The target is a bacterial putative pre-16S rRNA nuclease.

Target sequence: MQRILALDFGEKRIGVAVSDPLNIIAQSVGTIERKGIKNDLKKIQDLAQEYNACRLVVGLPLNMDGTEGKSANLVIAFVNEIKKEIQIEVEMIDERLTTAQGERILLEADVSRKKRRKNLDKIAAQLILQNYLDLHVQKDRT

Starting binder sequence: EREYVIVEIRGRRYKLYATRRFRRGGVDFVAYKYEDDDMVIVAAVYEHDGEYYVTVQMYYDDDDDDDDYVDPKDVRLLEVKR

Predicted structure:
């Protein structure tokens, strides 16, 4: 089964997560150091090929009222460049819902409260991907 | 004796003890944990068609810039004890 890759766009780095072979659970796998659009797109394409990904899921950092701020517009513009340059299905996921899910994942791991807060930034792409998997893929397996 | 798994990550072996069971996506998982002063390693393990599948996450206490992300290709499940 082809995997699903997720991206969490930040100012200096892009967080990367990948699904397991059955597309049930997400795992953070690293970051891309941002060095300009051409470099960033090549790194994304290389990762999609490495993991045999059929779909790319990108976090959309909407304002809390649901409007598109500066960060969201930058992500949308970048996604448009991905669609032009890389042959992969792309979907954006609203990031406003991921915080509670992140706490649950870390609680399931029995990680202390202090470590959970420090590690939330490191698992942001995982949270995006896990939300996508829970809503869009796993319903066909029950 | 407690349930555990032995996982090899980039050539180093860890013994993780079971912490909980859960069901997700129609599949039964067991979560396992290793913990020392510096980090926590968590493995979620399930079985499908006679094969075991494992995902591993590392959670570090101190080092934001030295992420020790785990590539699935660097992980081997060496032993499962129920």
């Amino acid at each position: 089964m082809q995997r699903i890759l997720a991206l969490d766009f930040g100012e200096k780095r892009i967080g990367v997560a990948v699904s397991d072979p059955l597309n049930i659970i997400a795992q953070s796998v690293g970051t891309i150091e941002r060095k300009g659009i051409k470099n960033d797109l090549k790194k994304i394409q290389d990762l999609a090929q490495e993991y045999n990904a059929c779909r790319l899921v990108v976090g959309l950092p909407l304002n809390m009222d649901g409007t598109e701020g500066k960060s969201a517009n930058l992500v949308i513009a970048f996604v448009n460049e991905i669609k032009k340059e890389i042959q992969i299905e792309v979907e954006m996921i609203d990031e406003r819902l991921t915080t509670a899910q992140g706490e649950r994942i870390l609680l399931e791991a029995d990680v202390s409260r202090k470590k959970r807060r420090k590690n939330l930034d490191k698992i942001a792409a995982q949270l995006i991907l896990q939300n996508y998997l829970d809503l869009h893929v796993q319903k066909d397996r029950t | 004796e407690r349930e555990y798994v032995i996982v090899e990550i980039r050539g180093r072996r860890y013994k993780l003890y079971a912490t909980r069971r859960f069901r997700r996506g129609g599949v039964d998982f067991v979560a396992y944990k290793y913990e020392d002063d510096d980090m926590v390693i968590v493995a979620a393990v399930y079985e499908h068609d006679g094969e075991y599948y494992v995902t591993v996450q590392m959670y570090y206490d101190d080092d934001d810039d030295d992420d020790d992300y785990v590539d699935p290709k660097d992980v081997r499940l060496l032993e499962v004890k129920r």

All structures and changes in binding described here are computed predictions, and none has been confirmed by measurement.

In simulations of the complex, the Y53A+Y59F mutant is predicted to bind less favorably than the starting design, our first incumbent. Both positions lie on the binder's fifth strand. Y53 rests against target P21, which alanine is too short to reach, while F59 keeps the tyrosine's contacts with target L106, V111 and N119. The lost proline contact is the likelier cause, though neither substitution is tested alone.

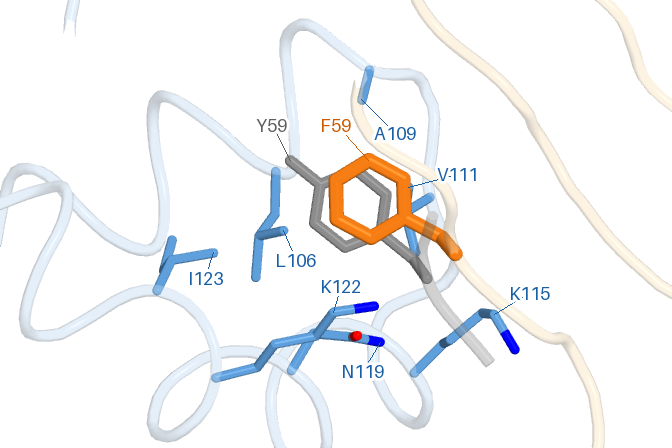
Y59F near target L106, V111 and N119, with the old side chain gray, the new one orange and target residues blue. These views use one predicted model apiece and draw its polar contacts as dashes; only those that persist from model to model count as bonds in the text.

If R24F+A31L is introduced, the predicted verdict for binding is impairment. On the binder's second strand, R24 forms salt bridges with target E108 and D134 and touches I24. Phenylalanine stays near D134 but cannot pair with a charge. L31, on the third strand, gains contact with target E108 and A109, apparently without compensating.

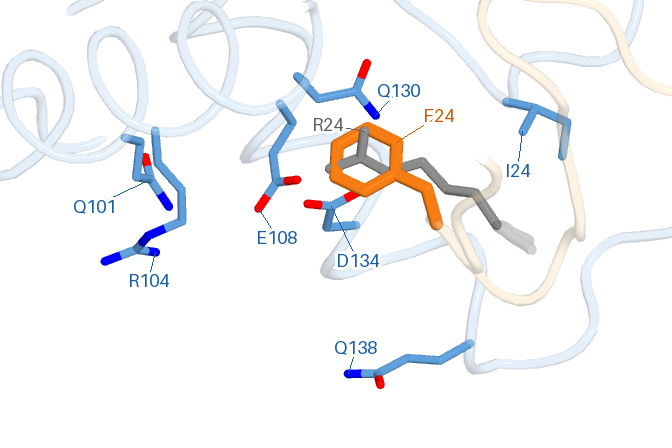
R24F with target I24, E108, Q130 and D134.

In the D71T mutant, predicted recognition of the target is better. The binder's loop residue D71 sits close to target E50, a like charge. Threonine removes that presumed repulsion and settles against target V29. D71T joins the incumbent.

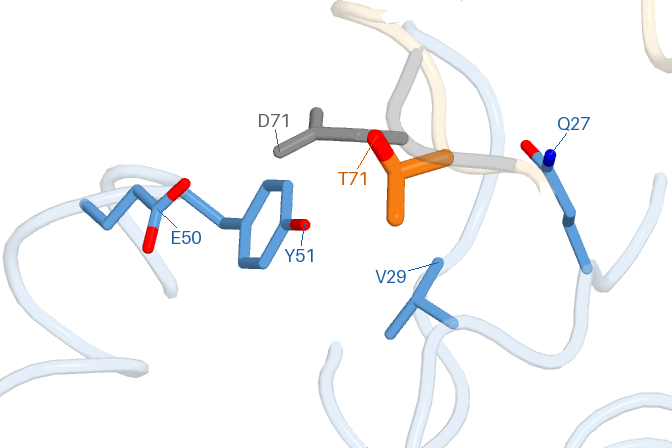
D71T with target V29 and E50.

With T55I, the modelled association seems to hold. This fifth-strand side chain trades target I25 for D20 while staying against Q27, and binder Q57 regains a hydrogen bond to target Q126 that was lost with D71T. The rearrangement brings no net gain and is not kept.

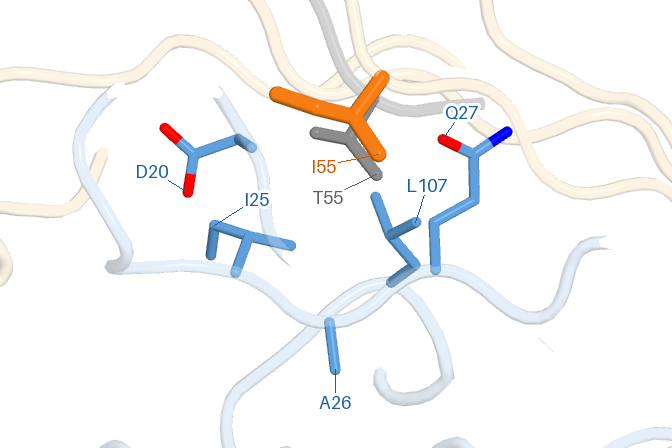
T55I with target D20, I25 and Q27.

The affinity prediction for D67S shows no departure from the incumbent. By now the binder's loop aspartate only grazes target R13, and serine finds no lasting partner, so there seems little to lose. D67 stays.

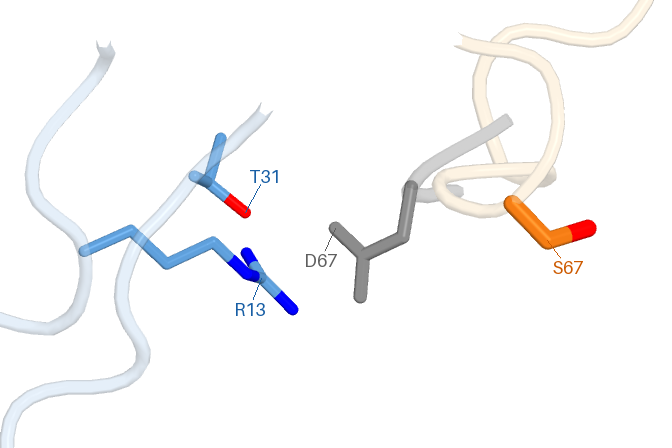
D67S with target R13 and T31.

Simulated with the target, A44L+D63W is predicted to bind more favorably than the incumbent. On the fourth strand, A44 scarcely reaches target I25, whereas leucine spans I25, I105 and A109, a nonpolar patch suited to it. In the loop, D63 only skims target K118, while tryptophan lies against N119, K122 and I123. Either could explain the gain, and both are carried forward.

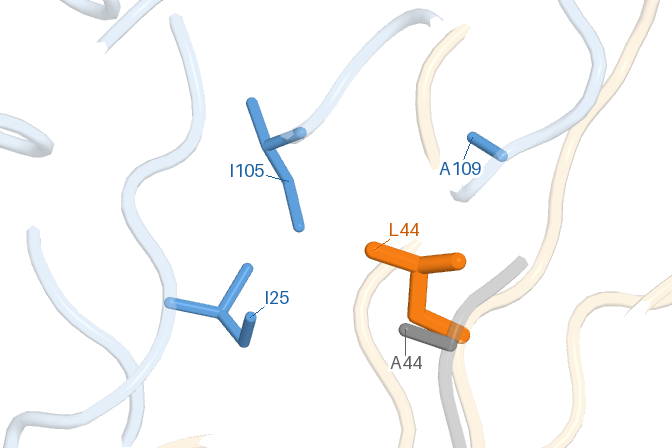
A44L with target I25, I105 and A109.

Introducing Q57I+D61Y is predicted to impair binding. Binder Q57, on the fifth strand, hydrogen-bonds to the backbone of target S28, which an isoleucine side chain cannot do. Loop residue D61 forms salt bridges with target K115 and K118, whereas tyrosine merely leans on K115. Both substitutions give up polar partnerships, plausibly explaining the decline.

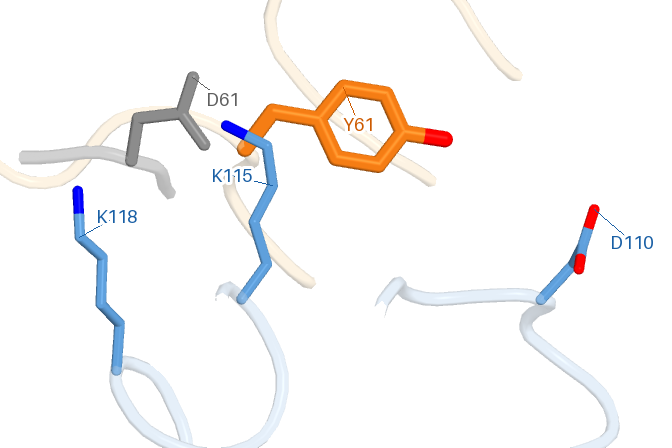
D61Y with target K115 and K118.

For F29H+K33H+V56L, computed recognition is poorer. On the binder's third strand, F29 covers target I24 and I25, but the more polar histidine retains only I25. H33 bonds to the backbone of target A109 and loses the lysine's salt bridge with D110. On the fifth strand, L56 loses the valine's backbone hydrogen bond to target Q27. Any of these losses could matter.

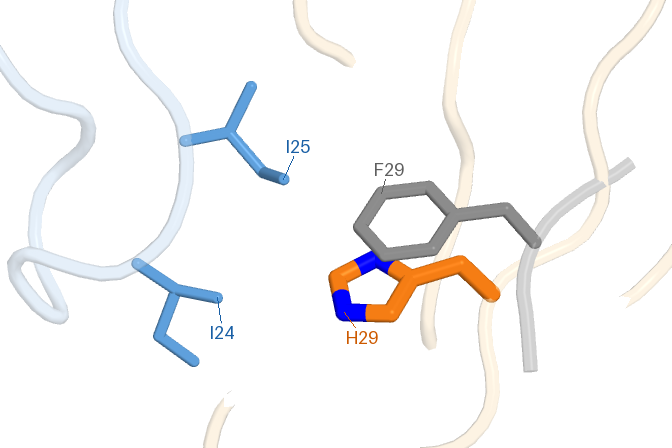
F29H with target I24 and I25.

With V40A+T55I+M58K, the predicted association seems to improve. A40, on the fourth strand, still touches target K115, and on the fifth, I55 again moves from target I25 to D20 while keeping Q27. Position 58 has no steady partner before or after. Elsewhere, binder E35 gains a salt bridge with target K115, Y59 reaches the same lysine, and Q57 bonds to Q126. Perhaps the smaller alanine makes room around K115, but that is inference. T55I alone was neutral earlier, and no single substitution can be credited. All three enter the incumbent.

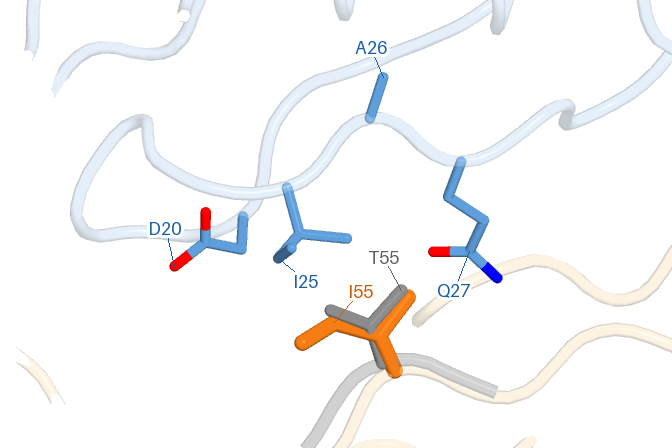
T55I with target D20, I25 and Q27.

Predicted affinity for R20Q+A31L+Y69H declines from the incumbent. Binder R20, on the second strand, bonds to the backbone of target L107 and pairs with D110; the shorter, neutral glutamine does neither. L31 loses the alanine's contact with target A109. In the loop, H69 gains a hydrogen bond to target S28 but gives up T31 and the tyrosine's bond to the K122 backbone. The cost may be shared.

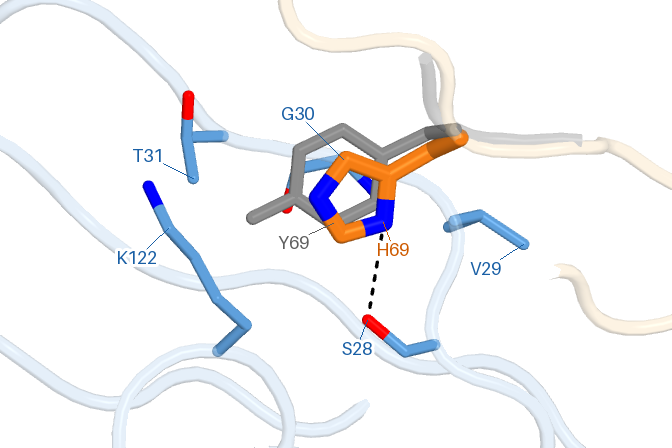
Y69H with target S28, V29, G30, T31 and K122.

In simulations, F29Y+V42Y+W63Q is predicted to bind less favorably than the incumbent. Binder Y29 preserves the contacts with target I24 and I25. On the fourth strand, Y42 leaves the valine's place against target A109 for D110 and V111, and loop residue Q63 lets go of N119 and K122. A tyrosine may be too large at 42, although the combination leaves this uncertain.

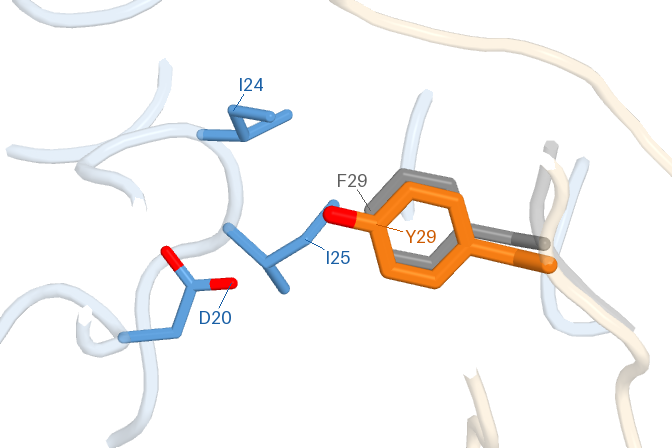
F29Y with target D20, I24 and I25.

If R24K+P72K is introduced, the forecast is severe impairment. Binder K24 keeps the salt bridge with target D134 but loses E108, suggesting that arginine's broad charged group is better at spanning these acids. Loop residue K72 adds contact with target E50 and a backbone bond to Y51, yet sacrifices proline's rigidity. Binder R20, F22 and A31 also lose contacts along target residues 108 to 110.

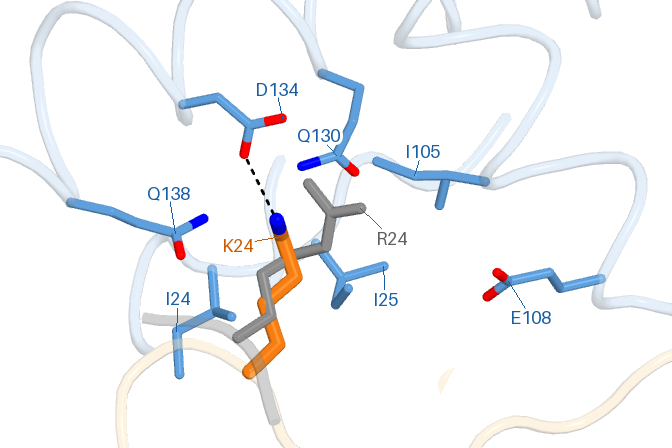
R24K with target I24, E108 and D134.

In the W63E mutant, predicted recognition is intact, although glutamate abandons the tryptophan's contacts with target N119 and K122. The ring thus seems dispensable, which points indirectly to A44L in the earlier gain and away from W63Q in the earlier decline. The incumbent keeps W63.

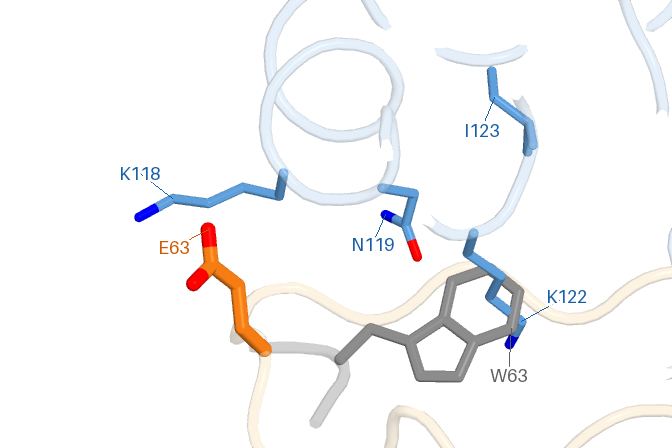
W63E with target N119 and K122.

With R20Y+F29Y+V70L, the modelled association seems to deteriorate sharply. Binder Y20 still touches target E108 but loses the D110 salt bridge and the bond to the L107 backbone. Y29 adds a hydrogen bond to target D20, and loop residue L70 preserves the backbone bond to Q27. Losing the arginine is the most visible damage, though it is not isolated.

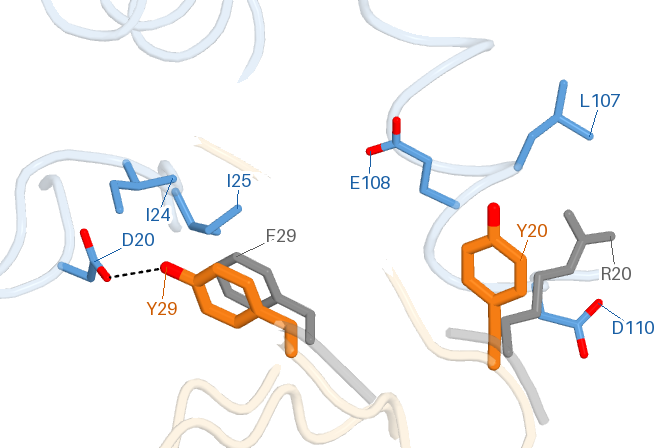
R20Y and F29Y with target D20, I24, I25, L107, E108 and D110.

The affinity prediction for T19D+I55M+Q57D is a steep decline from the incumbent. On the second strand, D19 replaces a threonine lying against target D110, a plausible source of repulsion. M55 moves from target D20 toward I25 and A26, and D57 keeps the bond to Q126 but loses the S28 backbone. The whole binder shifts, breaking the salt bridges from its R20 to target D110 and its R24 to E108, so blame is hard to assign.

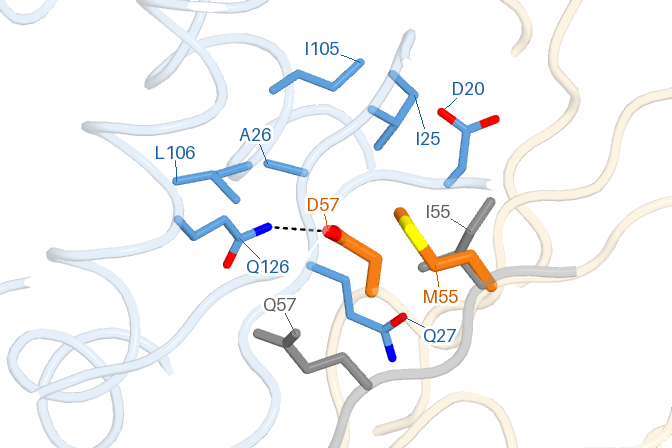
I55M and Q57D with target D20, I25, A26, Q27 and Q126.

In simulations, K73Y is predicted to bind about as favorably as the incumbent. The binder's loop lysine forms a salt bridge with target E50; tyrosine instead lies against E50 and Y51 and bonds to the E50 backbone. The exchange appears even, and K73 stays.

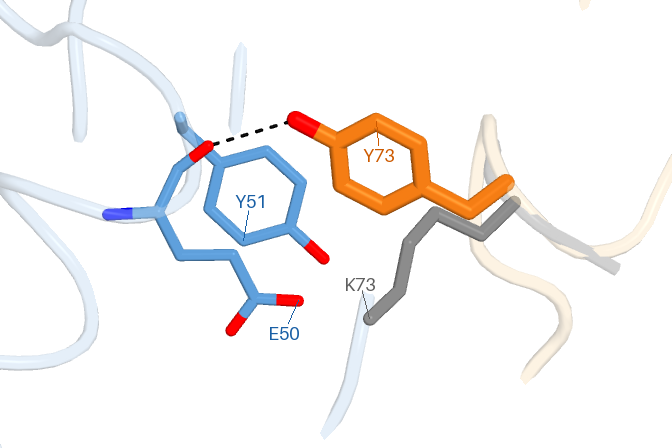
K73Y with target E50 and Y51.

For D66M+K73L, the predicted verdict is no change. Binder loop position 66 has no stable target contact with either side chain. L73 replaces the salt bridge with contact against target E50 and Y51, again suggesting that charge is optional here. Neither substitution is kept.

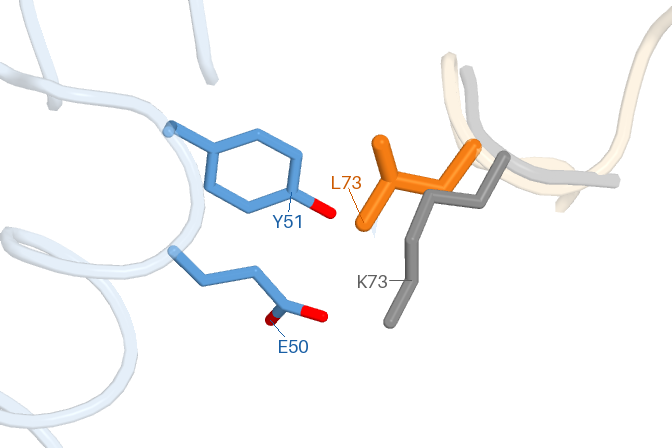
K73L with target E50 and Y51.

In the D36R+Y46H+P72V mutant, predicted recognition is far poorer. On the third strand, D36 only brushes target K115, and arginine loses even that while bringing a like charge to the area. On the fourth, H46 stays against target L22 but loses the tyrosine's hydrogen bond to D20. Loop residue V72 no longer rests on target Y51 as proline does. Both mutants that replace P72 are predicted to fare much worse, but each carries other substitutions.

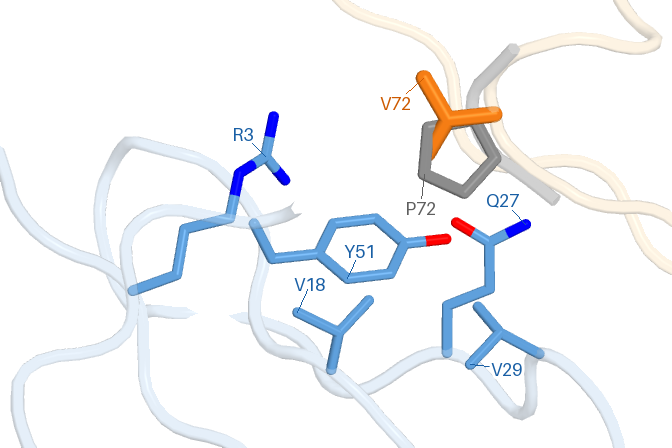
P72V with target Q27, V29 and Y51.

The best design overall is therefore the incumbent carrying V40A+A44L+T55I+M58K+D63W+D71T. It is predicted to bind far better than the starting design, with a confidently modelled interface.

Final sequence: EREYVIVEIRGRRYKLYATRRFRRGGVDFVAYKYEDDDMAIVALVYEHDGEYYVIVQKYYDDWDDDDDYVTPKDVRLLEVKR

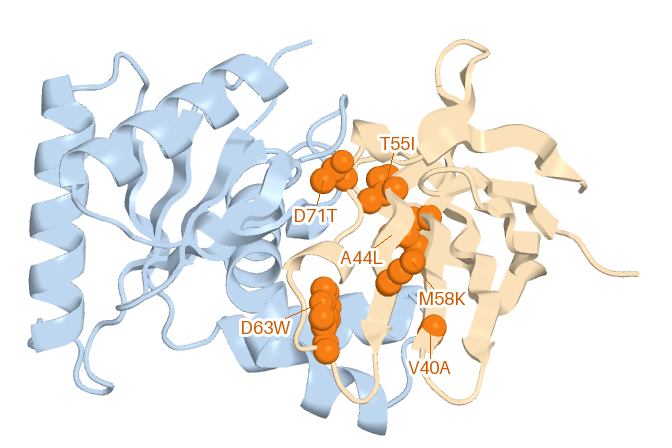
The final complex, with the target pale blue, the binder pale orange and the changed side chains as orange spheres.

What the predictions favor against this target is nonpolar coverage combined with matched charges, though much of the evidence comes from combined substitutions. Binder F29 and L44, supported by a small V42, cover the target's I24, I25 and A109. Arginines at binder positions 20 and 24 and lysine at 33 meet the acidic E108, D110 and D134, while E35 and D61 face the lysines around K115. Along target residues 20 to 31, the favored designs keep Y46 and Q57 for hydrogen bonding, Y53 and Y69 for aromatic contact, and the backbone bonds from V56 and V70. P72 rests against target Y51 and seems best left alone.

Binder positions 63, 66, 67 and 73 appear tolerant of the changes tried. The predictions argue against an acid at 71 beside target E50, and probably at 19 beside D110. They also discourage giving up salt bridges in the central charged clusters for added bulk.